# Substitutions in a nanobody against a luciferase domain-containing protein

The target is a luciferase domain-containing protein from unclassified Candidatus Rokubacteria, possibly a single domain of it.

Target sequence: MAARLNEALGGWSGVRITPMFGRWGYFVGETLFACFPLKEKERDLWIRLSTDDQARALRGGRIRPHRRFARRGWVELDVEAPEDVSRALAWLRRAHALASRTARIDEHKEA

Starting nanobody, numbered sequentially rather than by an antibody scheme: QVQLQESGGGLVQAGGSLTLSCAVSGLTSSHYAAGWFRQAPGKEREFVAAIDSLLDLTYYTDSVKGRFTISRDNAKNTVFLQMNSLKPEDTAVYYCAAVSFRRLGDTTKLETYNYWGQGTQVTVSS

Co-folded model of the target and the binder:
Amino acid sequence: MAARLNEALGGWSGVRITPMFGRWGYFVGETLFACFPLKEKERDLWIRLSTDDQARALRGGRIRPHRRFARRGWVELDVEAPEDVSRALAWLRRAHALASRTARIDEHKEA
Amino acid sequence: QVQLQESGGGLVQAGGSLTLSCAVSGLTSSHYAAGWFRQAPGKEREFVAAIDSLLDLTYYTDSVKGRFTISRDNAKNTVFLQMNSLKPEDTAVYYCAAVSFRRLGDTTKLETYNYWGQGTQVTVSS
């Protein structure tokens, strides 16, 4: 599943994909917006969403609040099959948009 | 100027414990990864453990899993390595390393980290 995620996200504007801490990390600039396990038997995709998007995602019943960082907008989604990747991509696009806004703010603060 | 200073090394008997500390100063990045590498005599420097400043994700090399715990104290900008059940093969100079999230790559690779301490010796006697 990781290879499918990496192939899909690899073409998205400004996205950097790197292994970190036993996970694939998905960044725009210094903003981490998602990560996914490197190990084949692990399946929990972590996604950082805005407050509104997090609330919407959690209503669907397939997405759960992150075990430690839910108050920072993080959710967990299991990705075990190709159809799970397709569902995850919709939320990952929302997370990417949020991360892109955050990265632009951080760039201006550095100037 | 970013500076990393290790402390807590020493001589300990096999089965013993030590806590290493790494004081981090001058780092201006909002988020970073920090970790420990070690170098035994005649060997290349190798990854031990790492932690991030955003999610407190941790990662360990297989030979230390269950024995070593990496942690950090955000208020003091300090990273710790608690080493339990020490073995003679853990004998090495231990180096603290750090990198900003902007530059973060593979957390297990030496080239990922661009800030390094001078090292602290850990010697485990049998």
């Amino acid at each position: 599943m990781a290879a499918r995620l990496n192939e899909a996200l690899g073409g998205w504007s400004g996205v950097r994909i790197t292994p970190m801490f036993g996970r694939w990390g998905y960044f725009v600039g210094e903003t981490l917006f998602a990560c996914f396990p490197l190990k084949e038997k692990e399946r929990d995709l972590w996604i950082r969403l805005s407050t509104d998007d997090q609330a919407r995602a959690l209503r669907g019943g397939r997405i759960r609040p992150h075990r430690r960082f839910a108050r920072r907008g993080w959710v967990e989604l299991d990705v075990e099959a190709p159809e799970d990747v397709s569902r995850a991509l919709a939320w990952l696009r929302r997370a990417h948009a949020l991360a892109s806004r955050t990265a632009r703010i951080d760039e201006h603060k550095e100037a | 100027q970013v500076q990393l200073q290790e402390s807590g090394g020493g001589l300990v008997q096999a089965g013993g414990s030590l806590t290493l500390s790494c004081a981090v100063s001058g780092l201006t990045s909002s988020h970073y990864a920090a970790g420990w590498f070690r170098q035994a005599p005649g060997k290349e420097r190798e990854f031990v453990a790492a932690i991030d400043s955003l999610l407190d994700l941790t990662y360990y090399t297989d030979s230390v899993k269950g024995r070593f715990t990496i942690s950090r104290d955000n208020a003091k900008n300090t990273v710790f390595l608690q080493m339990n059940s020490l073995k003679p093969e853990d004998t090495a100079v231990y180096y603290c390393a750090a990198v900003s999230f902007r530059r973060l790559g593979d957390t297990t690779k030496l080239e990922t980290y661009n800030y390094w301490g001078q090292g602290t010796q850990v010697t485990v006697s049998s």

All structures and binding outcomes here are predictions, unsupported by any affinity measurement.

## Leucine 57 to isoleucine

The binder's Leu57, in CDR2, rests against the target's Phe21 and Trp46. With isoleucine there, the mutant ranks far below the starting design, which remains the baseline. It has no reliable placement on the target. Isoleucine is equally hydrophobic but branches nearer the backbone, a shape that may fit poorly against these rings.

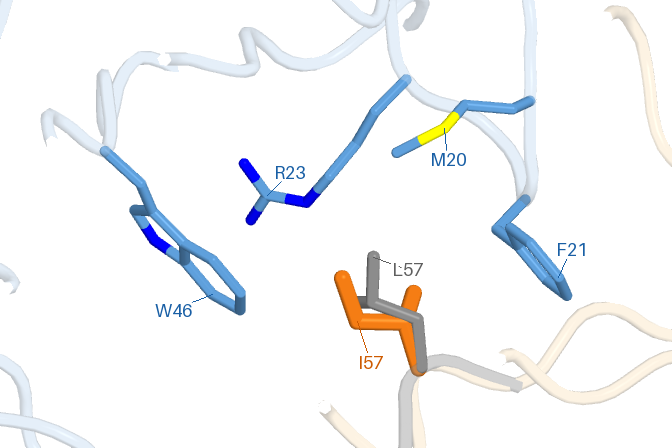
Leucine 57 to isoleucine, overlaid on the earlier pose near target Phe21 and Trp46, with the old side chain gray, the new one orange and target residues blue. Here and below, any dashes link polar atoms that lie close in one sampled model; the text follows the consensus of the predictions, so the two can differ.

## Alanine 50 to serine, isoleucine 51 to serine and aspartate 56 to tyrosine

In CDR2, Ala50 lies against target Phe21, Ile51 grazes it, and Asp56 forms a salt bridge with target Arg68. The modelled interface deteriorates sharply, leaving no trustworthy pose. Added polarity beside the ring or the lost charge could be responsible, but the effects cannot be separated.

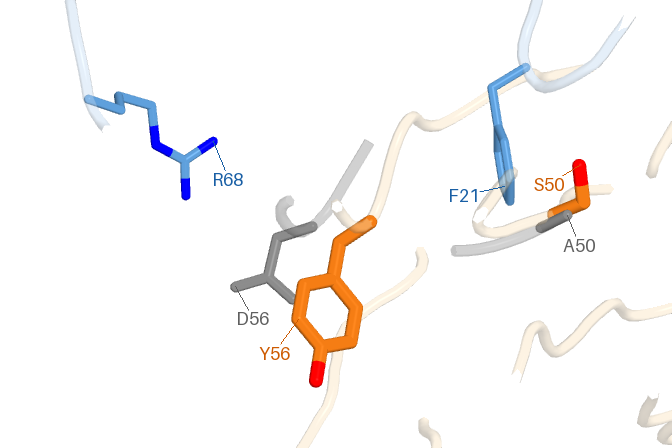
Aspartate 56 to tyrosine and alanine 50 to serine, overlaid on the earlier pose beside target Phe21 and Arg68.

## Alanine 50 to isoleucine

This substitution enlarges the methyl group that meets target Phe21. The mutant is predicted to bind worse, and its position is uncertain. There is probably little spare room beside the ring.

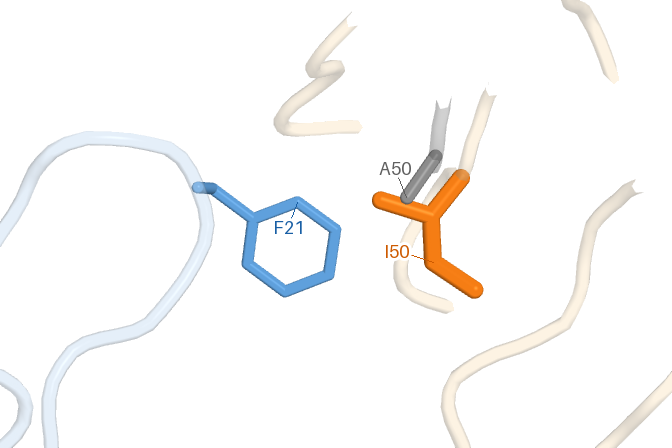
Alanine 50 to isoleucine, with target Phe21.

## Leucine 55 to methionine

Leu55 of CDR2 sits among the target's aromatic Trp46, Phe69 and Trp74. The modelled interface improves, and this mutant becomes the baseline. Met55 keeps those contacts and hydrogen-bonds through its backbone to target Arg68, while the binder's Asp56 loses its salt bridge to that arginine. A flexible, unbranched chain with a polarizable sulfur plausibly settles better among the rings.

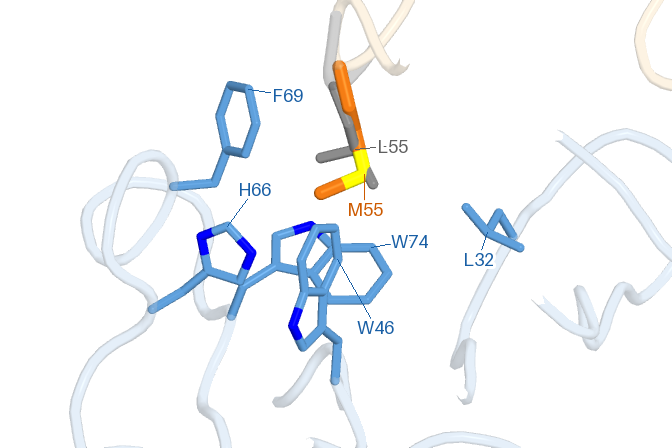
Leucine 55 to methionine, among target Leu32, Trp46, His66, Phe69 and Trp74.

## Leucine 54 to tyrosine

In the baseline, the neighboring Leu54 holds target Arg72 through a backbone hydrogen bond. The tyrosine mutant ranks higher and is carried forward, along with Met55. Tyr54 retains that bond, leans on the target's Arg72 and Trp74, and hydrogen-bonds to Trp74. The gain likely comes from pairing a broad ring with a polar hydroxyl, a combination leucine cannot offer.

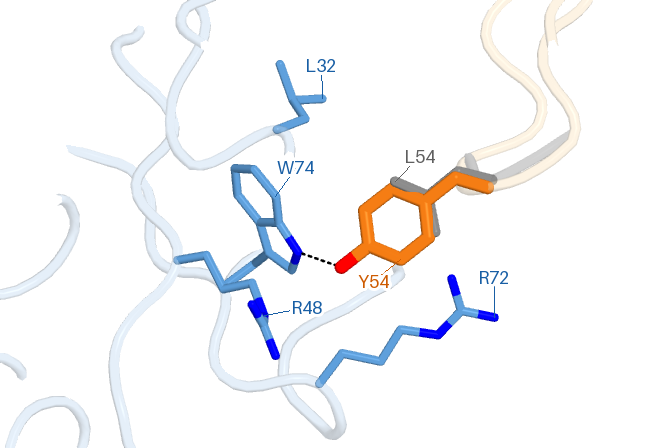
Leucine 54 to tyrosine, with target Leu32, Arg48, Arg72 and Trp74.

## Arginine 102 to phenylalanine

Arg102, in CDR3, makes a backbone hydrogen bond to target Arg16 and lies against target Glu30. By the model, the mutant is much less likely to bind, and no dependable pose emerges. The target is acidic here, with Glu110 also nearby, so a neutral ring probably forfeits useful electrostatic attraction.

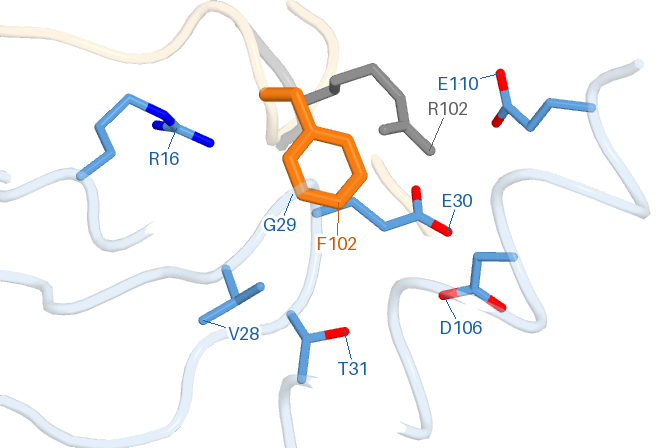
Arginine 102 to phenylalanine, overlaid on the earlier pose near target Arg16, Glu30 and Glu110.

## Serine 29 to alanine, serine 30 to glutamate and isoleucine 51 to phenylalanine

In CDR1, Ser29 hydrogen-bonds to target Glu30 and Ser30 brushes it, while Ile51 of CDR2 lightly touches target Phe21. Together the substitutions rank far lower, with no convincing binding position. Removing a hydroxyl, adding negative charge near a glutamate and enlarging residue 51 are all possible causes.

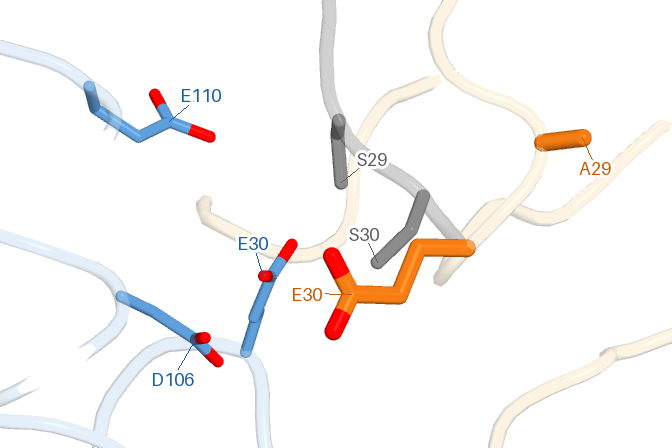
Serine 29 to alanine and serine 30 to glutamate, overlaid on the earlier pose near the target's Glu30, Asp106 and Glu110.

## Leucine 104 to isoleucine, glycine 105 to serine and aspartate 106 to glutamate

This CDR3 stretch follows a target strand. Leu104 contacts target Met20 and bonds through its backbone to target Arg16. Gly105 skims the target's Thr18 and Pro19, and the binder's Asp106 rests on Pro19 with a backbone hydrogen bond to Thr18.

The mutant is predicted to bind better, so all three substitutions join the baseline. Ile104 keeps leucine's contacts and also reaches target Phe27, while Ser105 remains peripheral. Glu106 still rests on target Pro19 and now pairs with it backbone to backbone, in place of the Thr18 bond. The binder's Thr107 loses contact with target Met20. The loop may fit the strand more closely, though no single substitution can take the credit.

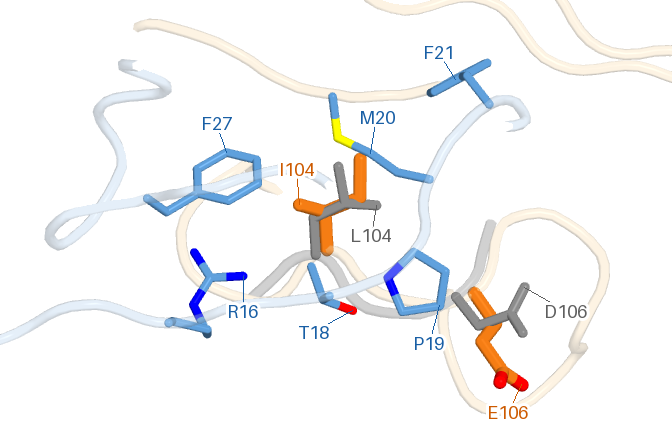
Leucine 104 to isoleucine and aspartate 106 to glutamate, with target Arg16, Thr18, Pro19, Met20 and Phe27.

## Serine 53 to threonine

Ser53 lies in CDR2 but makes no lasting contact with the target. The ranking is essentially unchanged, and the baseline keeps serine. Thr53 also stays clear of the target, which probably explains why its extra methyl group matters little.

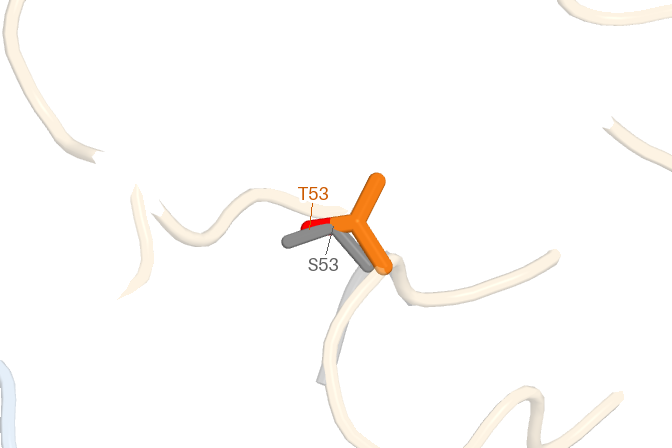
Serine 53 to threonine, with no target residue near enough to show.

## Alanine 33 to lysine, tyrosine 54 to glutamate and isoleucine 104 to valine

Ala33 of CDR1 meets target Phe21. Tyr54 lies against the target's Leu32, Arg72 and Trp74, hydrogen-bonding to the latter two, and Ile104 engages target Arg16, Met20 and Phe27. The modelled interface deteriorates greatly, and the nanobody adopts a different pose. Lys33 still touches target Phe21, but Glu54 and Val104 have no consistent partners. A long, charged chain replacing alanine might displace the binder, although the other substitutions also remove packing surface.

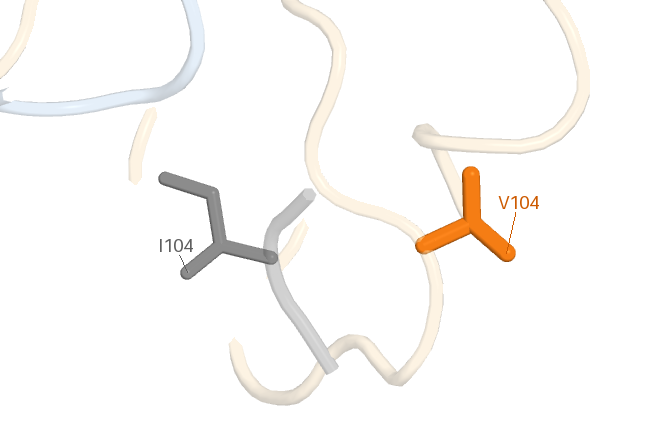
Isoleucine 104 to valine, with the old binder overlaid on the new pose and no target residue near enough to show.

## Serine 30 to alanine, tyrosine 54 to serine and methionine 55 to phenylalanine

The binder's Ser30 grazes target Glu30. Tyr54 engages target Leu32, Arg72 and Trp74, and Met55 nestles among target Trp46, His66, Phe69 and Trp74. This combination is predicted to bind much worse. Ala30 makes no stable contact, and Ser54 keeps only the backbone bond to target Arg72. Phe55 touches the target's Leu32, Phe69 and Trp74 but misses Trp46 and His66. Poorer filling of this aromatic patch is a likely cause, though each substitution's share is unknown.

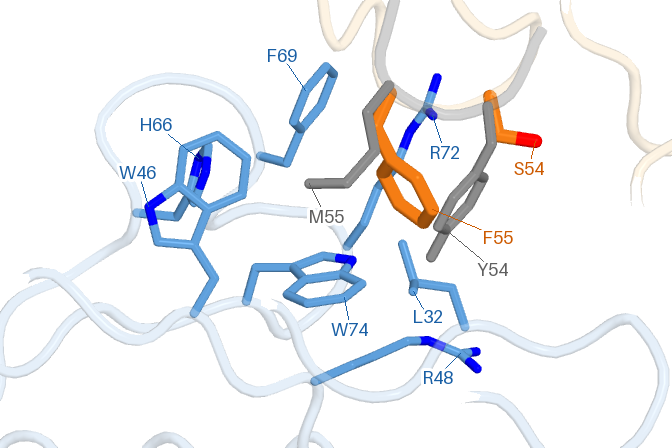
Methionine 55 to phenylalanine and tyrosine 54 to serine, with target Leu32, Trp46, His66, Phe69, Arg72 and Trp74.

## Arginine 103 to threonine

Arg103 of CDR3 has only a glancing contact with target Arg16. The mutant ranks far lower, and Thr103 finds no regular partner on the target. The contacts do not explain so large a drop. Arginine may support the loop's shape or contribute charge at a distance.

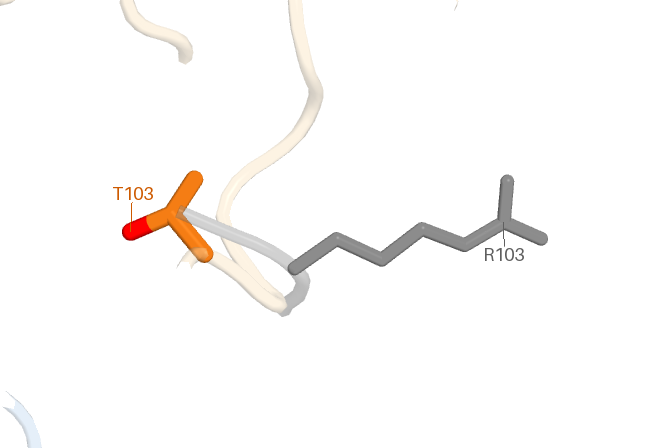
Arginine 103 to threonine, with the old binder overlaid on the new pose and no target residue near enough to show.

## Tyrosine 54 to leucine

This substitution restores the starting residue where tyrosine covers the target's Leu32, Arg72 and Trp74. By the model, binding becomes less likely, so tyrosine stays. Leu54 retains packing on target Leu32 and the backbone bond to Arg72, but loses both the packing on Arg72 and all engagement with Trp74. This supports the inference that tyrosine's ring and hydroxyl are useful here.

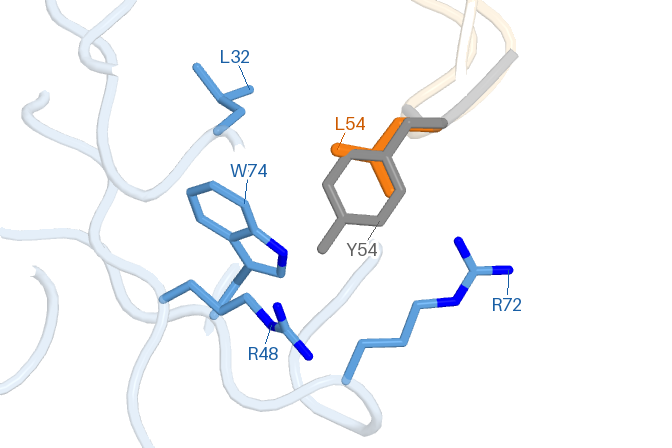
Tyrosine 54 to leucine, with target Leu32, Arg48, Arg72 and Trp74.

## Threonine 28 to serine

Thr28, in CDR1, has no persistent contact with the target. Predicted binding stays about level, and the substitution is not adopted. Ser28 is likewise out of contact, so the missing methyl group probably has no interface role.

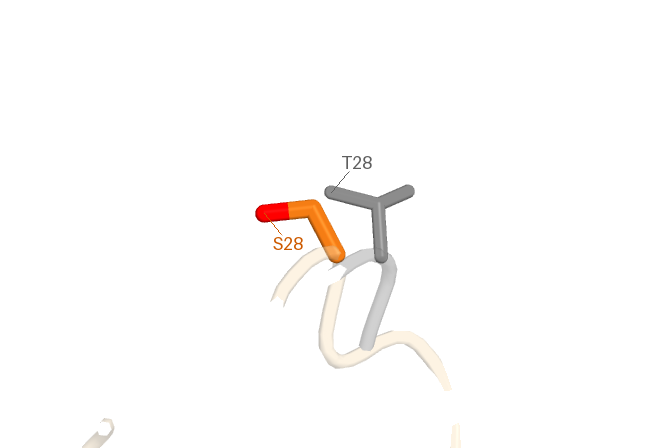
Threonine 28 to serine, with no target residue near enough to show.

## Isoleucine 104 to lysine

Ile104 presses against target Met20 and Phe27, with its backbone bonded to target Arg16. With lysine, the modelled interface deteriorates severely, and the binder cannot be placed with confidence. A positive charge is probably costly on this hydrophobic surface, especially beside a target arginine.

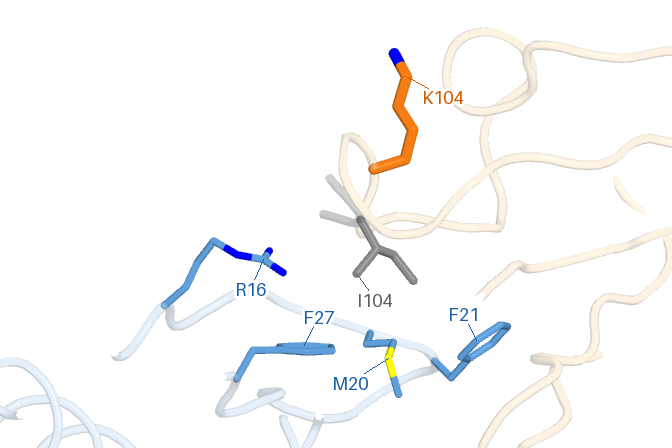
Isoleucine 104 to lysine, with target Arg16, Met20, Phe21 and Phe27.

## Leucine 57 to valine

Leu57 still spans the target's Phe21 and Trp46 in the baseline. The valine mutant is predicted to bind far worse and lacks a reliable pose. Valine and isoleucine both branch at the beta carbon and both fare badly here, suggesting that the site needs leucine's more distant branch point.

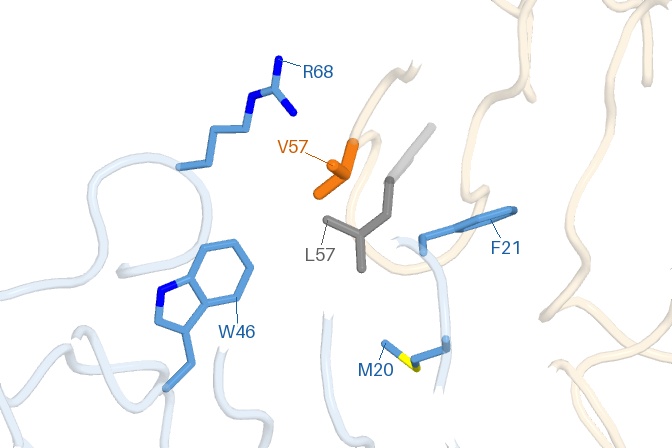
Leucine 57 to valine, with target Met20, Phe21, Trp46 and Arg68.

## Histidine 31 to asparagine, serine 105 to glycine and glutamate 106 to aspartate

His31 of CDR1 brushes target Glu30. Ser105 skims the target's Thr18, Pro19 and Met20, while Glu106 rests on Pro19 and pairs with its backbone. The mutant, which regains the starting residues at 105 and 106, ranks much lower. Yet each new residue keeps its predecessor's contacts, and the binder's Thr107 recovers its packing on target Met20. The contacts leave the drop unexplained. Glycine may loosen the loop, but the other substitutions could equally be responsible.

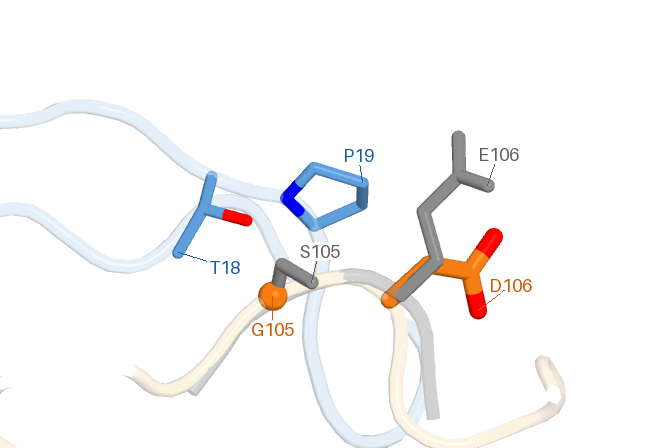
Glutamate 106 to aspartate and serine 105 to glycine, with target Thr18 and Pro19.

## Phenylalanine 101 to glutamine

Phe101, in CDR3, lies against the target's Phe27 and Glu30 and makes a backbone hydrogen bond to target Arg16. The model makes this mutant far less likely to bind and gives it no credible pose. Glutamine could supply the same backbone bond, so the loss of aromatic packing is the likelier reason.

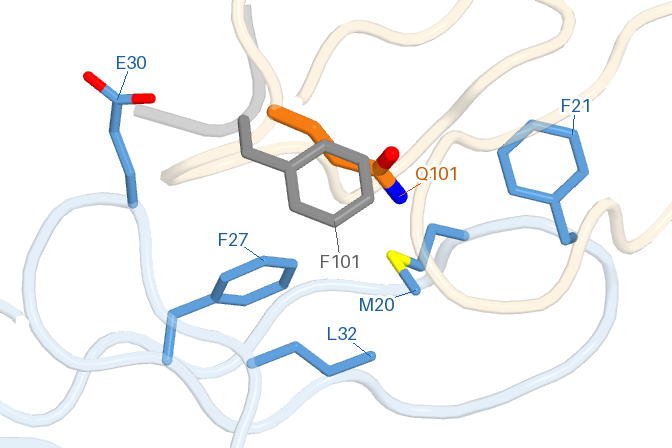
Phenylalanine 101 to glutamine, overlaid on the earlier pose near target Phe27, Glu30 and Leu32.

## The best design and what the target favors

The best design carries leucine 54 to tyrosine, leucine 55 to methionine, leucine 104 to isoleucine, glycine 105 to serine and aspartate 106 to glutamate. It ranks far above the start, and its interface is predicted with confidence.

Final sequence: QVQLQESGGGLVQAGGSLTLSCAVSGLTSSHYAAGWFRQAPGKEREFVAAIDSYMDLTYYTDSVKGRFTISRDNAKNTVFLQMNSLKPEDTAVYYCAAVSFRRISETTKLETYNYWGQGTQVTVSS

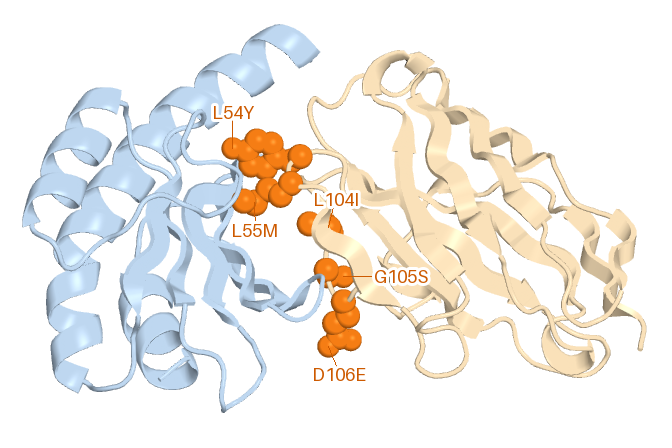
The whole final complex, with the target pale blue, the binder pale orange and side chains that differ from the start as orange spheres.

The predictions favor a close fit around target Phe21, which is surrounded by the binder's Ala33, Ala50, Asp52, Leu57, Tyr59 and Thr107. Position 50 does best small and position 57 as leucine, while the other residues in this group have no individual test. On the target's aromatic patch around Trp46, Phe69 and Trp74, the model prefers flexible methionine at binder position 55, beside a tyrosine at 54 that can both pack and hydrogen-bond.

CDR3 holds the target's Arg16 and Pro19 through backbone hydrogen bonds. Here the predictions favor an aromatic side chain at 101 and a hydrophobic one at 104, both against target Phe27, with Ile104, Ser105 and Glu106 supported as a set. They also favor arginine at 102, which in the best design forms salt bridges with target Glu107 and Glu110, and arginine at 103 despite its scant contact.

By the model, the things to avoid are bulk at binder position 50, beta branching at 57, a polar replacement at 101, loss of either arginine at 102 or 103, and positive charge at 104. Conservative swaps at the noncontacting positions 28 and 53 make little predicted difference.